Interviewer: What surface of the target does the binder cover?

Designer: A largely hydrophobic patch of beta strands and neighbouring loops on a bacterial thermonuclease family protein. All structures and outcomes here are computed predictions, not experimental measurements.

Interviewer: The target sequence is: MRLLKVLLLLLPLIGWSIELQPNHRYICYVAKVSDGDTIKCRFPYPVSERVETYPVRLIGIDTPETGVRKKNTGKQAREMEEIAEDYYRKRVDIDRRDVVKMGLEAKRFVENLLKEVYVVVVETDVQPTDRYGRILGYVWLPDGRMLNEEIICHGYALPLTVPPNVKYKDLFLKCFRKAVEERKGLWGELAR

The starting 63-residue minibinder is: PSDDMSDDLLKLFYKLDSAFSKLSDASKENDEKLIKEYKKLKKNFSSDEAKDLDFLYSVFMKR

Predicted starting complex, target first:
């Protein structure tokens, strides 16, 4: 009877995804850069027995897609054309392959940032996960920088504000505007 | 980037997680207890490992 009760209490913890708390901090080991706004982390606690690494989607930013077939790739092309017109008074024709090229540049920027980094801290906001099972986070680096901030401040991302996760919204908007005005990263290519 | 961590890296990672939990609990009380807990934990970390502990400690000092 006692062994069965202990086993039943342990089974739910082993068999369930760990519920991440809002406004909380978690250490993780950086296993892979998936693209410019998504990394894979290993956490010290299992989320699934079959998966040791979990996608962490960077809150507040949207890097260009690395896949031509994705729905968002066409939307991003239009958004970048609007930025070129609004900030540079230029009409540019951006196709899906151009977006993918820029997405690979953003991914490479993140890979270079994380080259010697293995332990990071993921900070959750009001909503810790999305409907696709991704962890939504701000990623803090050992030198005190925020990965999300570094990406958008260096001109590799559009701002993407999705309530309720708005803690650093004003910071990212300021960085984005400055990066576009200073023609950093991807925006330097569009400005030419 | 491997899906597998070395056994030594895994041991360090779980050691860091344990320390992070203790620092988190201490920080909820006050800065004096956070500083005390950090100094206590640091005695069990090698010089190579201490940089990682210092990073985790800094997360709570930036609040």
């Amino acid at each position: 009877m006692r062994l069965l009760k202990v086993l039943l209490l342990l089974l739910p913890l082993i068999g369930w995804s760990i519920e991440l708390q809002p406004n909380h901090r978690y250490i993780c080991y950086v296993a892979k850069v998936s693209d410019g706004d998504t990394i894979k982390c290993r956490f010290p606690y299992p989320v699934s027995e079959r998966v040791e690494t979990y996608p962490v989607r960077l809150i507040g930013i949207d890097t260009p897609e690395t896949g031509v077939r994705k729905k968002n790739t066409g939307k991003q092309a239009r958004e970048m054309e609007e930025i070129a017109e609004d900030y540079y008074r230029k009409r540019v024709d951006i196709d899906r392959r151009d977006v993918v090229k820029m997405g690979l540049e953003a991914k490479r920027f993140v890979e270079n940032l994380l080259k010697e980094v293995y332990v990071v801290v993921v900070e959750t906001d009001v909503q810790p996960t999305d409907r696709y099972g991704r962890i939504l986070g701000y990623v803090w680096l050992p030198d005190g920088r925020m990965l999300n901030e570094e990406i958008i401040c260096h001109g590799y991302a559009l701002p993407l504000t999705v309530p309720p996760n708005v803690k650093y919204k004003d910071l990212f908007l300021k960085c984005f505007r400055k990066a576009v005005e200073e023609r950093k990263g991807l925006w330097g290519e569009l400005a030419r | 980037p491997s899906d597998d961590m070395s056994d030594d890296l895994l041991k360090l990672f779980y050691k860091l997680d344990s320390a992070f939990s203790k620092l988190s609990d201490a920080s909820k009380e006050n800065d004096e207890k956070l500083i005390k807990e950090y100094k206590k934990l640091k005695k069990n970390f090698s010089s190579d490992e201490a940089k990682d502990l210092d990073f985790l400690y800094s997360v709570f000092m930036k609040r």

How do they meet?

Designer: The binder's first helix lays F13 and F20 against the target strand around I27. From the third helix, F55 nestles among target V119 to V121 and W140 to P142.

Interviewer: Take that as the baseline. What do D3->A and F55->H do?

Designer: The mutant is far less likely to bind, by the model, and has no reliable placement. D3 only grazes target R42, so I suspect the polar histidine, which replaces a phenyl ring in greasy surroundings.

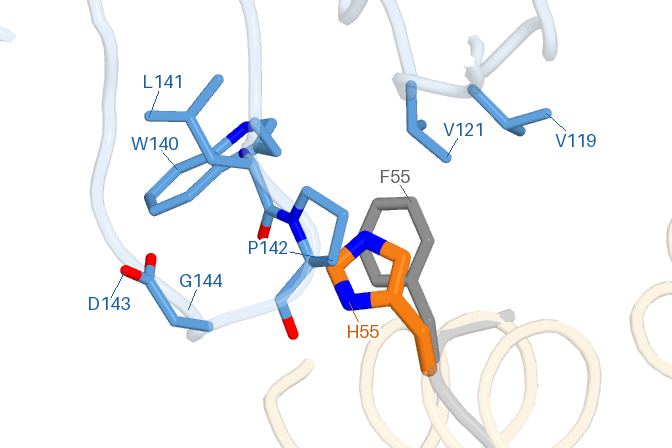
F55->H overlaid on the baseline pose near target V121, W140 and P142, with the old side chain gray, the new orange and target residues blue. In every panel, a dashed line is a polar contact in that particular model; the text counts only contacts that most of the models share.

Interviewer: And F55->M with V59->I?

Designer: Far inferior by the score, with no dependable pose. Methionine is hydrophobic but may miss the ring's broad packing. V59, against target R25 and V121, changes too, so blame is uncertain.

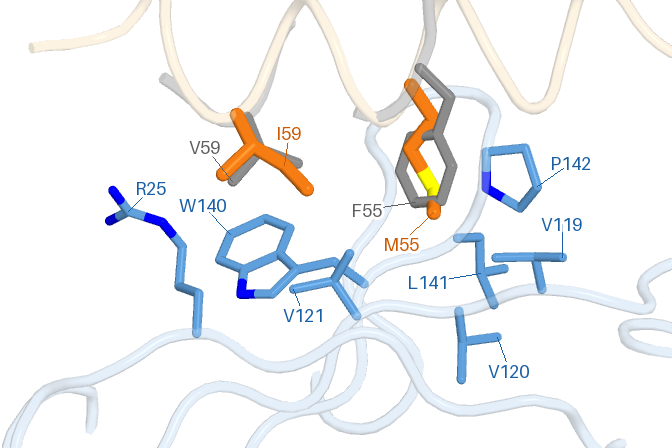
F55->M and V59->I with target R25, V121 and W140.

Interviewer: What about D3->E and S18->D?

Designer: The predicted effect is positive, and both enter the baseline. E3 makes a backbone-to-backbone hydrogen bond with target A31 and rests against K32, while binder P1 settles onto target V30 and L114. Position 18 has no lasting contact either way, so the gain probably comes from a better seated N-terminus.

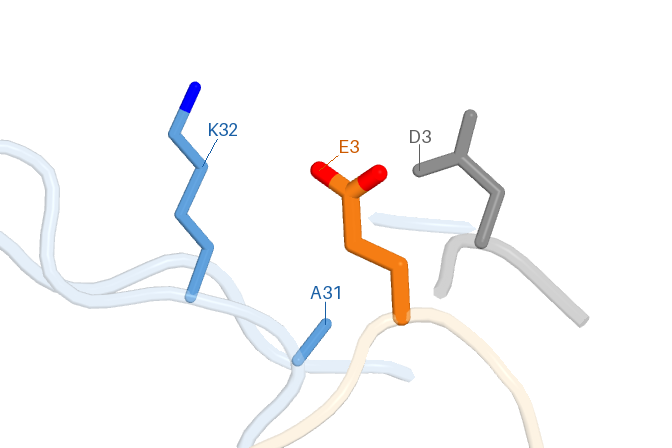
D3->E with target A31 and K32.

Interviewer: Y14->N, L16->I and L56->I together?

Designer: Much less likely to bind, by the model, which cannot place it convincingly. In the baseline, Y14 lies on target P44, L56 lies on I27, and L16 brushes I27 and V119. Losing the ring could hurt, as could putting beta-branched isoleucines into helices.

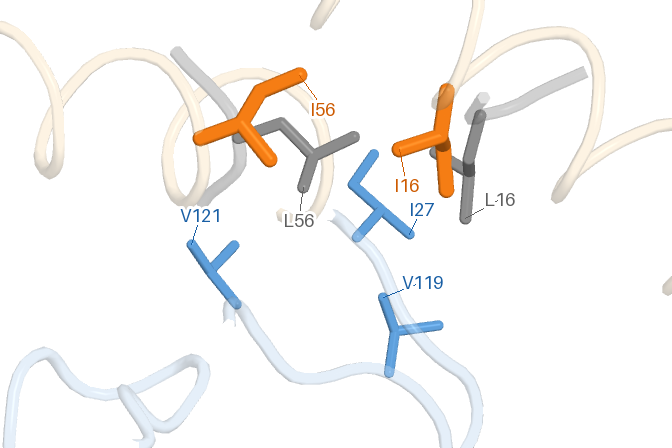
L56->I and L16->I with target I27, V119 and V121.

Interviewer: How do D4->N, D52->L and V59->I fare?

Designer: This mutant is superior by the score and becomes the baseline. I59 keeps valine's contacts and also reaches target W140. L52 brushes target V119 and P142, where aspartate had no steady contact, and N4 still just grazes Y29. Binder S2 gains a backbone hydrogen bond with target V30. Extra hydrophobic coverage plausibly helps, and F55->M now looks the likelier culprit in the earlier pair.

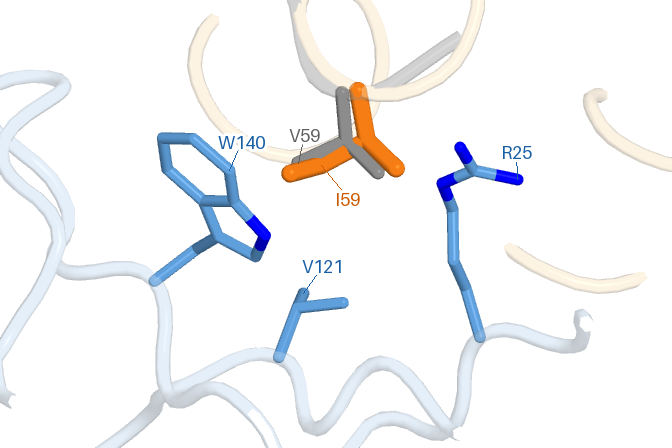
V59->I with target R25, V121 and W140.

Interviewer: L9->K and K22->L?

Designer: The predicted effect is about neutral, so the baseline stays. L9 leans on target Y29, whereas K9 only skims it, and binder S2 loses a hydrogen bond to Y29. Position 22 stays out of contact. Those losses appear tolerable.

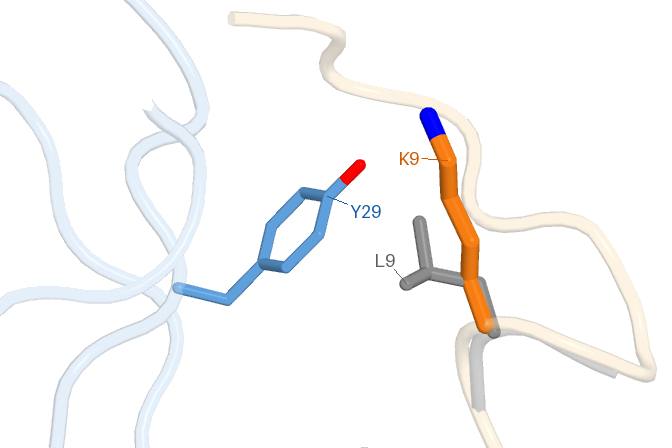
L9->K with target Y29.

Interviewer: What happens with D17->H, F60->Q, K62->M and R63->K?

Designer: The mutant is more likely to bind, by the model, and all four carry forward. H17 touches target I27 and P44, as aspartate did. K62 only grazed target W140 and G144, but M62 lies against R25 and W140. M62 and I59 both gain backbone hydrogen bonds to R25, which Q60 and K63 brush, while binder F13 loses target F43. An uncharged chain probably suits the arginine's neighbourhood better than lysine, though no swap is isolated.

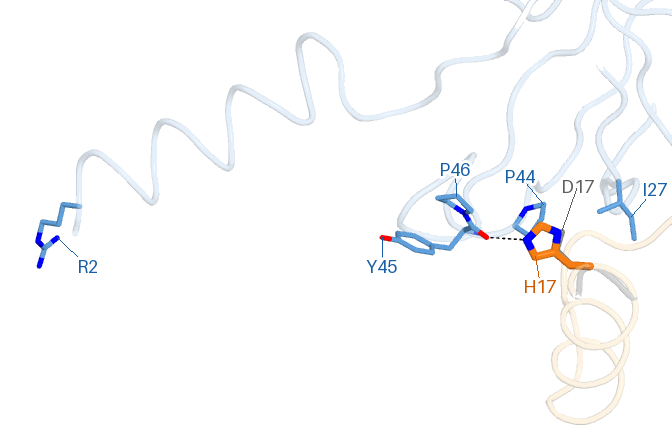
D17->H with target I27, P44, Y45 and P46.

Interviewer: P1->L and Y14->L?

Designer: The predicted effect is strongly negative. P1 sits against target V30, L114 and K115, but L1 finds no steady partner. Y14 covers target P44 and V51, while L14 only skims P44. Binder S2 also loses its bond to Y29. Hydrophobicity alone apparently cannot replace these rings.

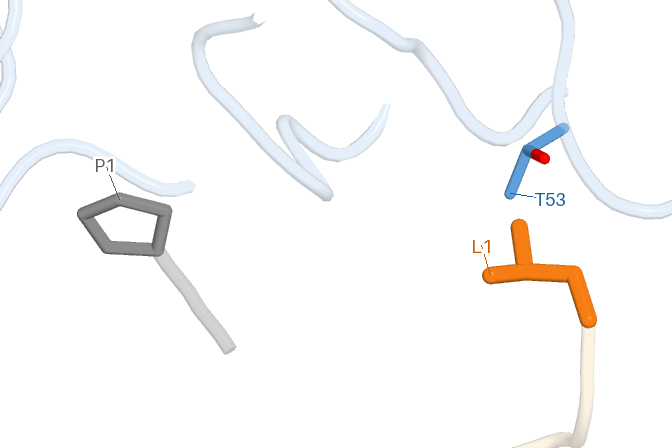
P1->L with target T53, the old binder overlaid on the new pose.

Interviewer: How about E3->K, F20->I and M62->Y?

Designer: By the score it is greatly inferior, and no trustworthy pose emerges. Lysine brings positive charge to a position bonded to target R42. Isoleucine may not span target R25, Y26, I27 and V121 as F20 does, and tyrosine may not fit M62's place. Any could contribute.

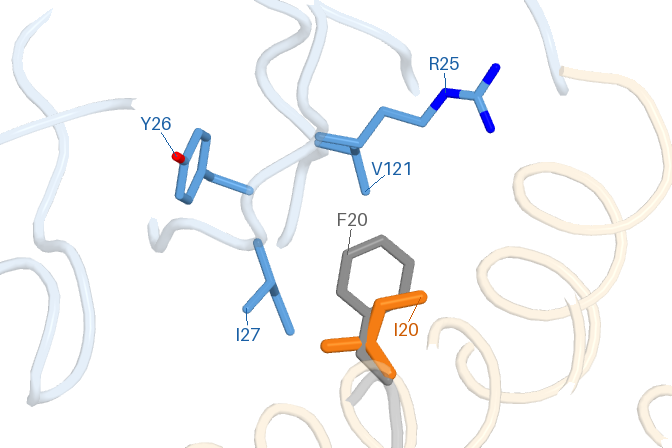
F20->I overlaid on the baseline pose, with target R25, Y26, I27 and V121.

Interviewer: P1->G, S2->P and M5->E?

Designer: Binding becomes far less likely, by the model. All three positions lose their contacts: P1's packing, S2's hydrogen bonds to target Y29 and V30, and M5's packing against Y29 and R42. Binder E3's bond to R42 goes too. Proline has no backbone NH to donate, which may help explain the loosened tail.

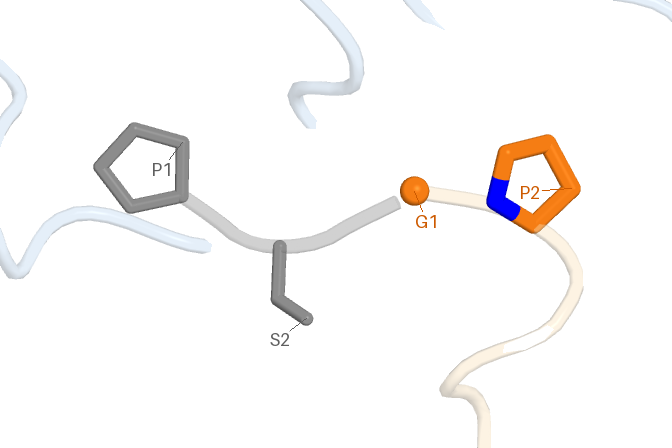
P1->G and S2->P, the old binder overlaid on the new pose, with no target residue close enough to draw.

Interviewer: What about two tryptophans, F20->W and M62->W?

Designer: A large negative effect is predicted, with no credible placement. Both original residues touch target R25, so two bulky indoles might crowd that area.

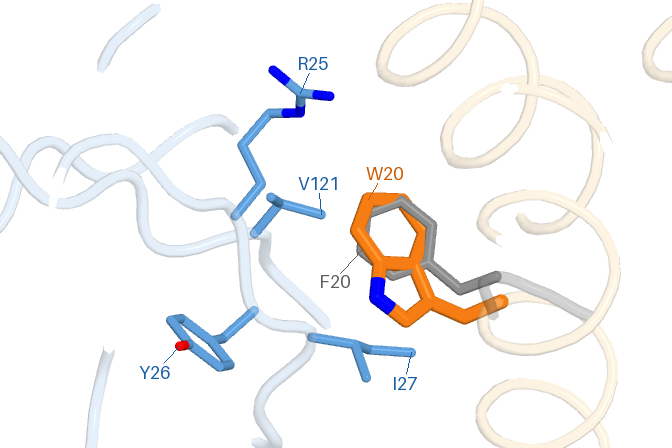
F20->W with target R25, Y26, I27 and V121.

Interviewer: L16->Y, F55->V and I59->M?

Designer: The score rates it far inferior, and the pose is unresolved. Valine probably cannot fill F55's place among target V121, W140 and P142. The other swaps alter I59's packing and enlarge a residue that only brushes the target, so the cause remains uncertain.

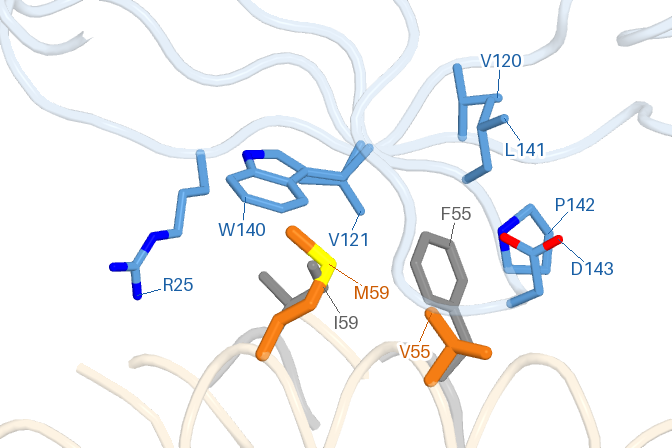
F55->V and I59->M overlaid on the baseline pose, with target R25, V121, W140 and P142.

Interviewer: E3->Y, F13->L, F55->L and K63->E?

Designer: By the model, this is much less likely to bind, and it lacks a reliable pose. F13 spans target I27 to Y29 and P44, and leucine may cover too little both there and at 55. E3's hydrogen bonds could also suffer, while K63 has little contact to lose.

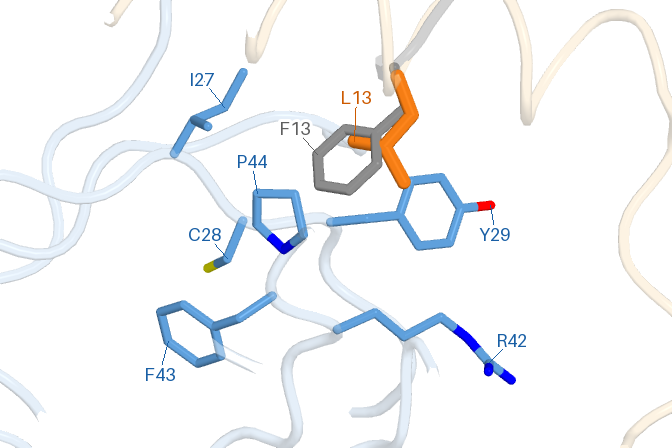
F13->L overlaid on the baseline pose, with target I27, C28, Y29 and P44.

Interviewer: S2->I, E3->S, L16->Y and M62->A?

Designer: The predicted effect is sharply negative, with no settled placement. S2 and E3 hold target Y29 to A31 and R42 through backbone bonds, which new side chains could still disturb. Alanine cannot match M62's reach across target R25 and W140, and Y16 may add crowding.

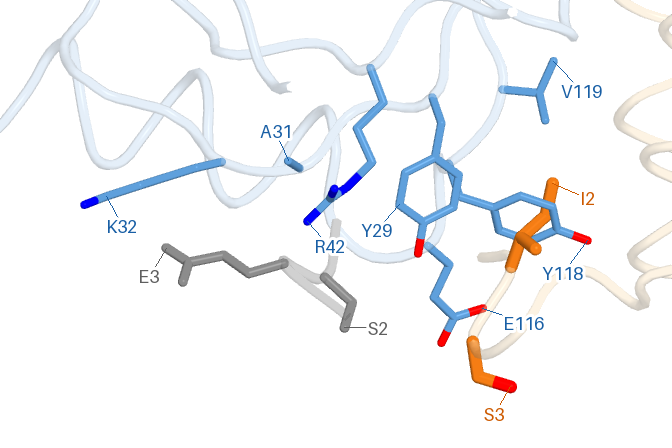
E3->S and S2->I overlaid on the baseline pose, with target Y29, A31, K32 and R42.

Interviewer: And M5->D with M62->Y?

Designer: Far inferior by the score. Neither new residue keeps a steady contact. Binder E3 and I59 lose their hydrogen bonds to target R42 and R25 respectively, and binder K63 lies near the like-charged R25. Binder F13 regains target F43, but both ends seem to loosen.

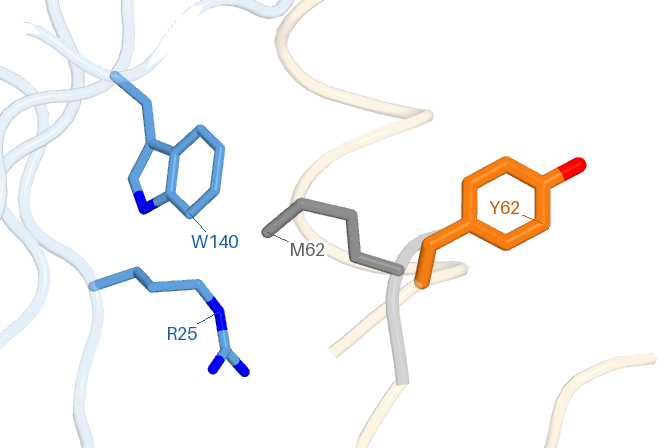
M62->Y with target R25 and W140.

Interviewer: Which design comes out best?

Designer: The baseline carrying D3->E, D4->N, D17->H, S18->D, D52->L, V59->I, F60->Q, K62->M and R63->K. By the score it is far superior to the start, and its predicted interface is confident.

Its sequence is: PSENMSDDLLKLFYKLHDAFSKLSDASKENDEKLIKEYKKLKKNFSSDEAKLLDFLYSIQMMK

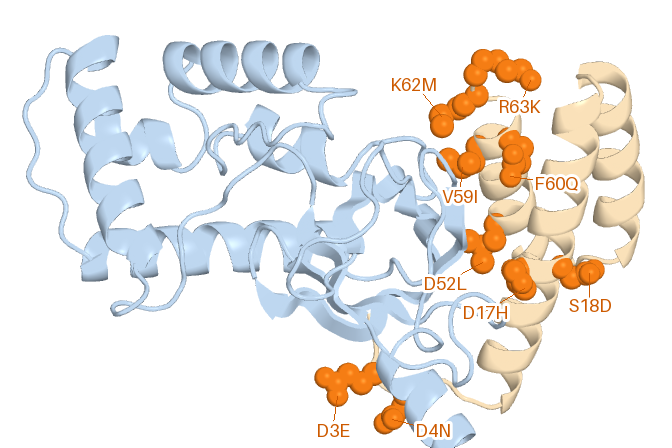
The final complex, target pale blue and binder pale orange, with side chains that differ from the start as orange spheres.

Interviewer: So what does this target want from a binder?

Designer: The predictions favor a hydrophobic centre held down at both ends. That means phenylalanine at binder 13 and 20 along the target's I27 strand and at 55 by V121 and W140, with Y14 on target P44 and aliphatic support from binder L52, L56 and I59. At one end, binder P1 and M5 pack while S2 and E3 make backbone bonds around target Y29 to A31. At the other, binder M62 lies across target R25 and W140.

They argue against replacing the phenylalanines, putting acids at 5, placing bulky rings at 62 or disrupting the first three residues. Because the swaps come in groups, each single preference remains an inference.